Biochemist: How does a binder grip a surface where greasy side chains sit among charged ones? It has to cover the first kind without stranding the second away from water.

Structural biologist: That is the problem on small ribosomal subunit protein eS1 from unclassified Theionarchaea. The site spans helices and loops, mixing phenylalanines and leucines with lysines and an aspartate. Every structure and binding effect here is computed by a predictive model, not measured.

Biochemist: The target sequence is: MARQRKKDPWKSKQWYNIYAPSMFGKQHIGETPTDDPKKLIGRTIDVTGKDLSGDFKKSHIKMYFKINEVTGNEAHTEFVCHEVSRSYMRAQIRRRNTKVEAIADIATKDGKKARVTVAGLCYRTTTSKQEVALRKAISESIIQAASHLTLEQFVQELFLSKVASDAFRNAKSVYPLRRVEIVKAKVI

The starting binder, a nanobody, is: QVQLQESGGGLVQPGGSLRLSCAASGFPILLFAMNWVRQAPEKGLEWVSAISSGDGDTYYKDSVKGRFTVSRDNAKNTLYLQMNSLKPEDAAQYYCAKGGRSEEEWKKYRGQGTQVTVSS

Numbering runs sequentially along each chain, with no antibody scheme. Binder S53, in CDR2, rests against target D55 and hydrogen bonds to it through both backbone and side chain. Does S53A gain or lose affinity?

Structural biologist: It loses a great deal of predicted affinity, so the start remains our baseline, the best design so far. The mutant has no reliable bound position. Alanine probably gives up the hydroxyl's bond and offers nothing in return.

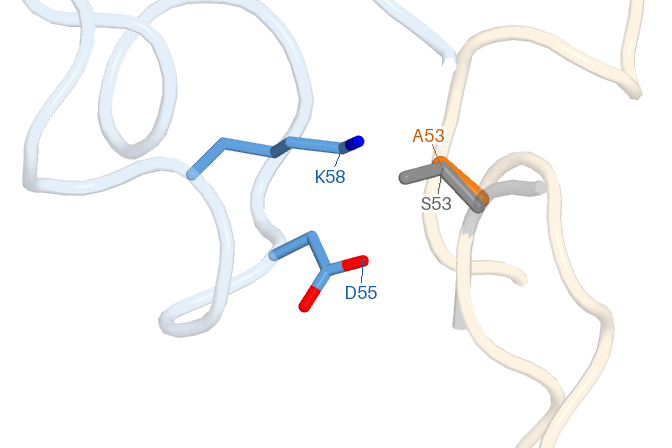
Binder edit S53A near target D55 and K58, with the old side chain gray, the new one orange and target residues blue. Each close-up shows one of several predicted models, with close polar atoms joined by dashes; the discussion ignores those that don't recur across predictions.

Biochemist: Binder L31, in CDR1, nestles against target F24, Q156 and L160. What's the verdict on L31S?

Structural biologist: Unfavorable, with far weaker predicted binding. No convincing complex emerges, presumably because small, polar serine cannot cover that largely hydrophobic patch.

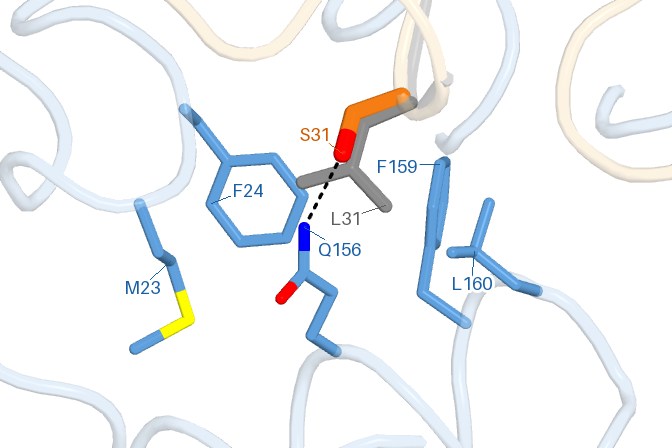
Binder edit L31S near target F24, Q156 and L160.

Biochemist: Binder D57, in CDR2, lies against target K57 and forms a salt bridge with it. Is D57E worth synthesizing for tighter binding?

Structural biologist: Probably not, as predicted binding is about the same, and D57 stays. Glutamate loses the packing but keeps the salt bridge, which seems sufficient here.

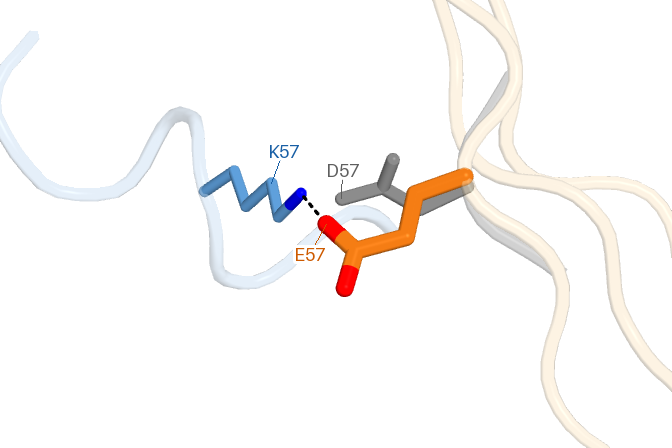
Binder edit D57E beside target K57.

Biochemist: Back to binder S53 and its hydrogen bonds to target D55. Does S53D raise or lower affinity?

Structural biologist: It lowers predicted affinity. The mutant's placement is uncertain, but putting one carboxylate beside another plausibly causes repulsion.

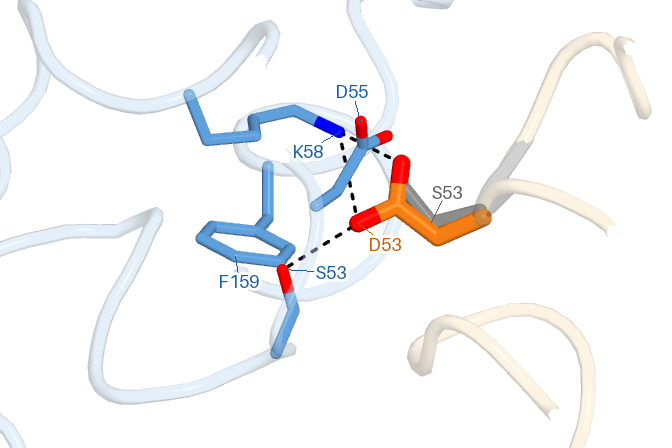
Binder edit S53D near target S53, D55, K58 and F159.

Biochemist: And the verdict on L31G, at the binder leucine touching target F24, Q156 and L160?

Structural biologist: Unfavorable: computed binding is much weaker, with no dependable docking arrangement. Glycine removes the side chain and may loosen the loop. As with serine, lost hydrophobic contact is the likely cost.

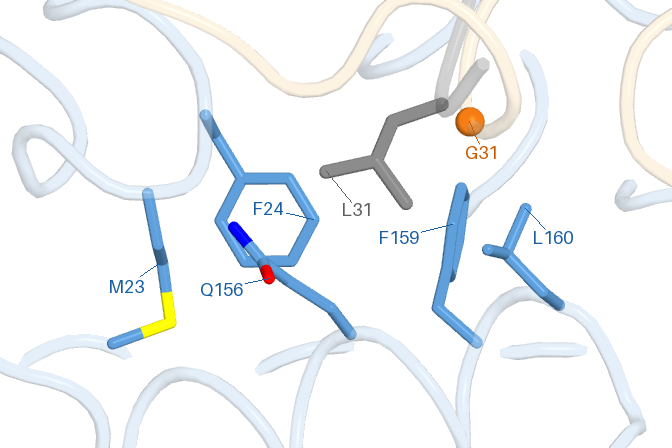
Binder edit L31G near target F24, Q156 and L160.

Biochemist: Binder S52, in CDR2, only grazes target D55 and K57. Would S52K be worth making?

Structural biologist: Likely yes. Predicted binding improves, and this mutant becomes the baseline. The lysine lies against target D55, while binder framework residue V2 loses contact with target G25. No salt bridge appears, so the benefit may come from reach more than charge.

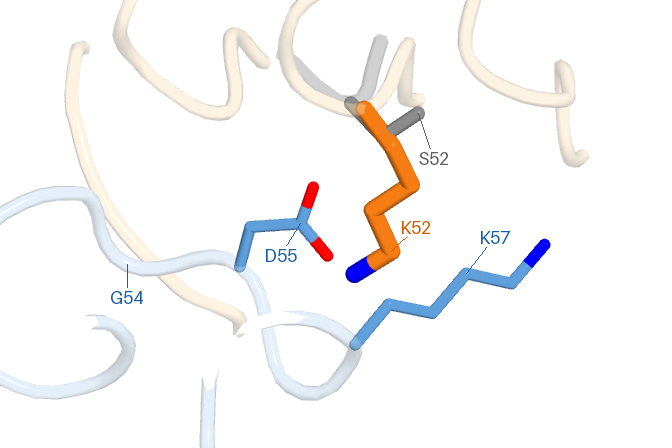
Binder edit S52K near target G54, D55 and K57.

Biochemist: In that baseline, binder F32 in CDR1 contacts target F24, L52 and S53. Does F32S gain or lose affinity?

Structural biologist: Neither; predicted affinity is roughly conserved, and F32 stays. Serine just brushes target S53. The contacts don't explain why losing so much packing costs so little.

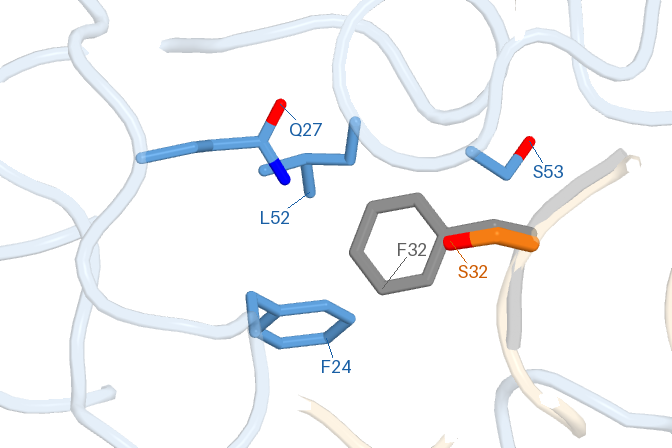
Binder edit F32S near target F24, Q27, L52 and S53.

Biochemist: Binder P28, also in CDR1, has only glancing contact with target M23, G25 and Q156. How does P28S fare?

Structural biologist: Unfavorably, with far weaker modelled binding and no well-defined complex. Such light contacts hardly account for that. Proline restricts the backbone, so it may hold CDR1 in a shape that presents its neighbors to the target.

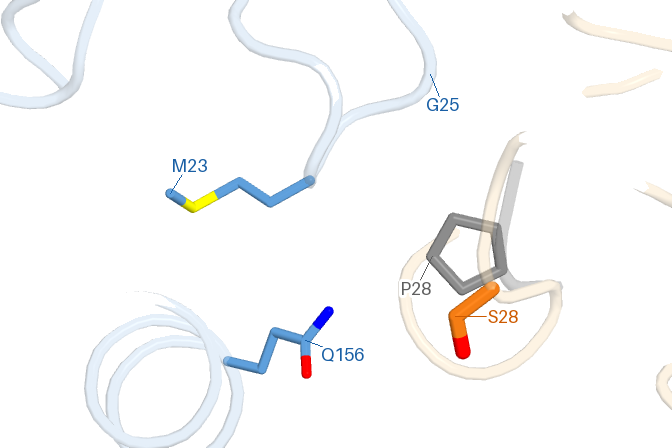
Binder edit P28S near target M23, G25 and Q156.

Biochemist: Binder K52 leans on target D55. Does K52H merit synthesis?

Structural biologist: No, it is predicted to bind worse than the baseline. Yet histidine hydrogen bonds to target D55 and touches D55, F56 and K57, so the contacts alone don't explain the loss. Perhaps its rigid, polar ring is costly to bury there.

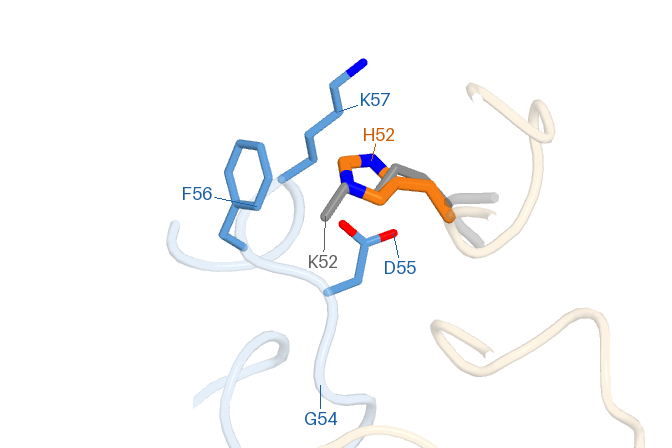
Binder edit K52H near target D55, F56 and K57.

Biochemist: With K52 present, binder D57 still forms its salt bridge to target K57. Does D57E gain or lose affinity in this setting?

Structural biologist: It loses predicted affinity. Glutamate now scarcely meets target K57, and the bridge is gone. Binder R101, in CDR3, gains a hydrogen bond to the target G54 backbone and contact with F56, apparently without compensating. The same edit is neutral when the bridge survives, which suggests that the charge pairing matters and depends on its neighbors.

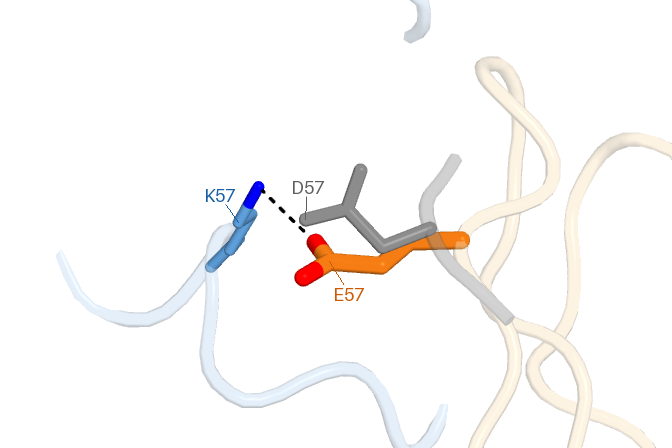
Binder edit D57E beside target K57.

Biochemist: Binder A33, in CDR1, makes a backbone-to-backbone hydrogen bond with target S53 and sits against G54 and D55. What's the call on A33S?

Structural biologist: Indifferent, with no real predicted change, so A33 stays. Serine keeps the bond and the target G54 contact, though not the D55 contact. A backbone bond can presumably tolerate a small change of side chain.

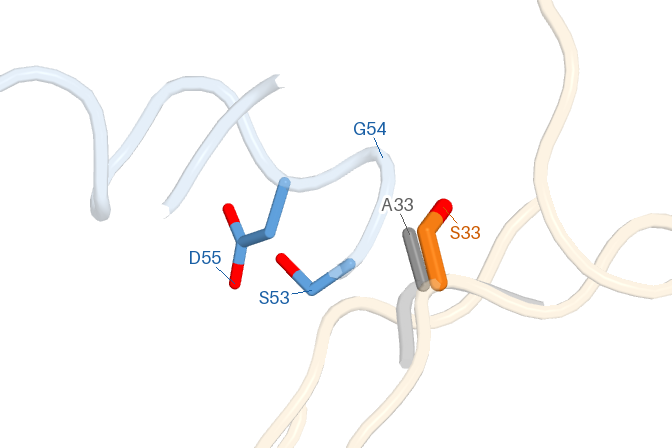
Binder edit A33S near target S53, G54 and D55.

Biochemist: Binder S53 still holds target D55 through backbone and hydroxyl. Is S53I worth making for a tighter grip?

Structural biologist: Probably not; computed binding looks unchanged, and serine stays. Isoleucine keeps the backbone bond and contacts target D55, K58, F159 and L160, while binder R101 comes near the like-charged target K50. The added packing may repay the lost hydroxyl as alanine cannot, although the alanine mutant also lacks K52.

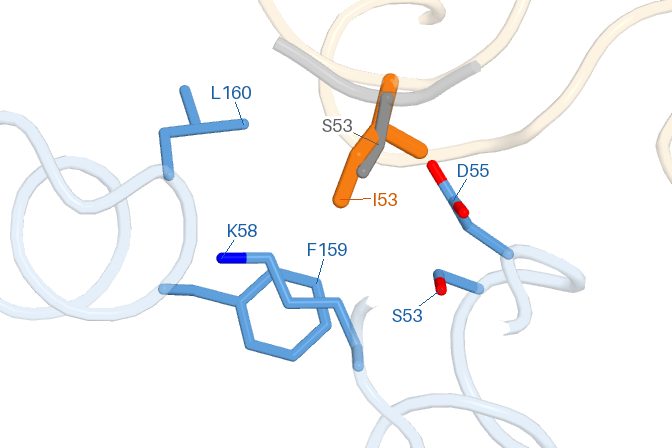
Binder edit S53I near target D55, K58, F159 and L160.

Biochemist: What does L31F do to affinity, given the binder leucine's place against target F24, Q156 and L160?

Structural biologist: Predicted affinity falls sharply, and the binder cannot be placed with confidence. The ring is probably too bulky or the wrong shape. Taken with serine and glycine, this suggests that the patch needs fit as well as hydrophobicity.

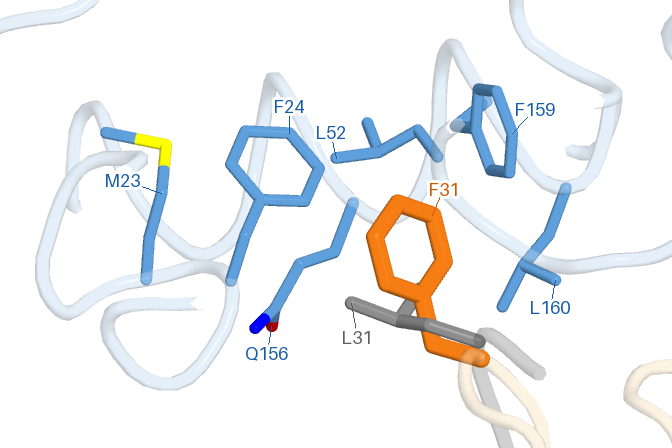
Binder edit L31F near target F24, Q156, F159 and L160.

Biochemist: Binder A33 has that backbone bond to target S53 and touches G54 and D55. Your verdict on A33K?

Structural biologist: Unfavorable: weaker binding is expected. The bond and the target G54 contact persist, and the D55 contact goes, just as with serine. Contacts therefore don't separate the two, but a long, charged side chain may be harder to accommodate.

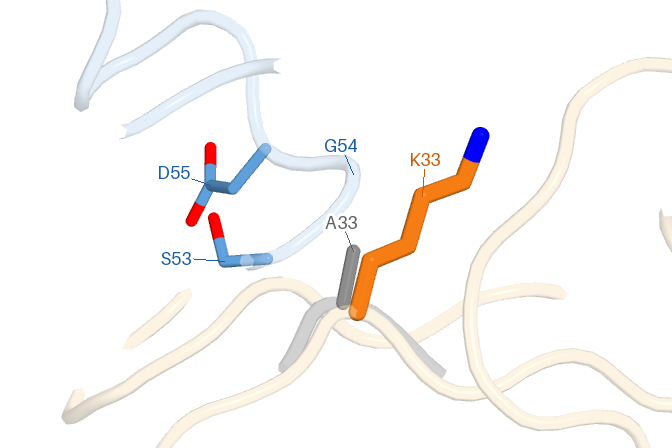
Binder edit A33K near target S53, G54 and D55.

Biochemist: Would you synthesize S53F, replacing the binder serine that bonds to target D55?

Structural biologist: No, it is predicted to bind far worse, and no trustworthy bound arrangement appears. Phenylalanine lacks the hydroxyl, and its ring probably overfills a space that accepts isoleucine.

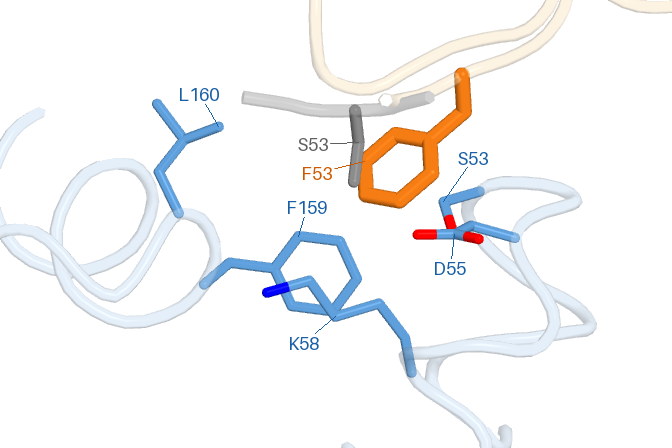
Binder edit S53F near target D55, K58, F159 and L160.

Biochemist: Binder K52 rests on target D55. Does K52L gain or lose affinity?

Structural biologist: It gains predicted affinity and becomes the baseline. Leucine lies across target D55, F56 and K57, and binder Y59 in CDR2 now meets target F56 too. Positive charge is evidently unnecessary. An aliphatic side chain seems to suit this loop, covering the phenylalanine and the carbon portions of its charged neighbors.

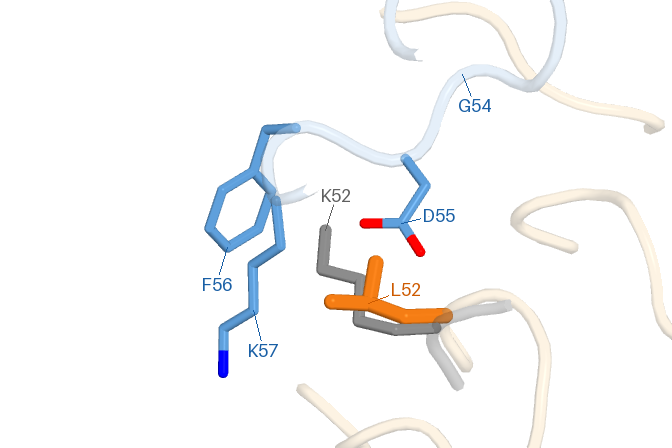
Binder edit K52L near target D55, F56 and K57.

Biochemist: Binder I29, in CDR1, makes no consistent contact with the target. What's the verdict on I29F?

Structural biologist: Favorable, with stronger predicted binding, so the edit joins the baseline. Phenylalanine has no lasting target contact either, but binder P28 now settles against target F24. I infer an indirect effect on the shape of CDR1.

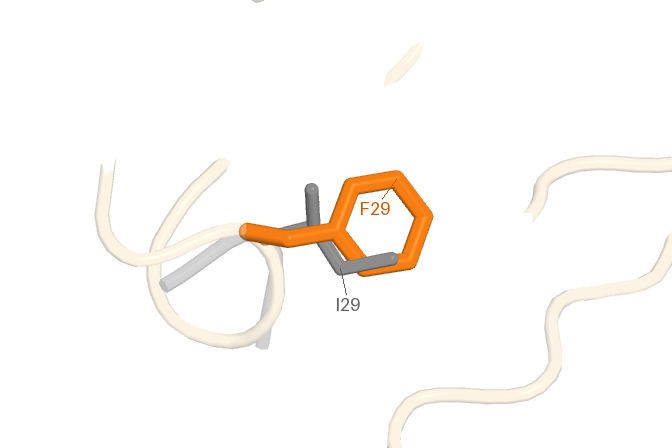
Binder edit I29F, with no target residue close enough to be drawn.

Biochemist: Which design comes out best overall?

Structural biologist: The one carrying I29F/S52L relative to the start, which it far surpasses in predicted binding. Its interface is modelled with confidence, and its sequence is: QVQLQESGGGLVQPGGSLRLSCAASGFPFLLFAMNWVRQAPEKGLEWVSAILSGDGDTYYKDSVKGRFTVSRDNAKNTLYLQMNSLKPEDAAQYYCAKGGRSEEEWKKYRGQGTQVTVSS

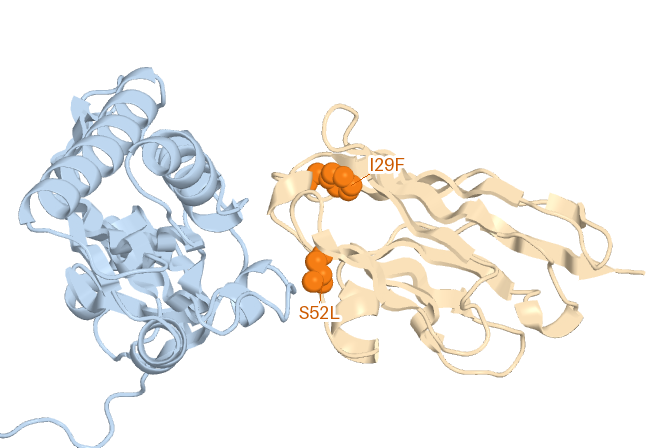
The whole final complex, with the target pale blue, the binder pale orange and the I29F/S52L side chains as orange spheres.

Biochemist: So what does this target want from a binder?

Structural biologist: In CDR1, the predictions favor leucine at binder position 31 against target F24, Q156 and L160, with binder L30 also covering target L160. They favor P28 and F29, probably for loop shape, and a small residue at 33, whose backbone bonds to target S53. Binder F32 makes contacts but appears replaceable.

In CDR2, they favor leucine at binder position 52 across target D55, F56 and K57. Binder position 53 suits serine bonding to target D55, or isoleucine offering packing instead, and binder D57 supplies the salt bridge to target K57. Binder Y59 on target F56 and binder K98 bonding to target Q27 complete the modelled interface, though no mutant tests them.

On the binder, the predictions argue against shrinking L31, putting phenylalanine at 31 or 53, placing alanine or aspartate at 53, and trading P28 for serine. They also disfavor lysine at 33, histidine at 52, and lengthening D57 when that breaks its salt bridge.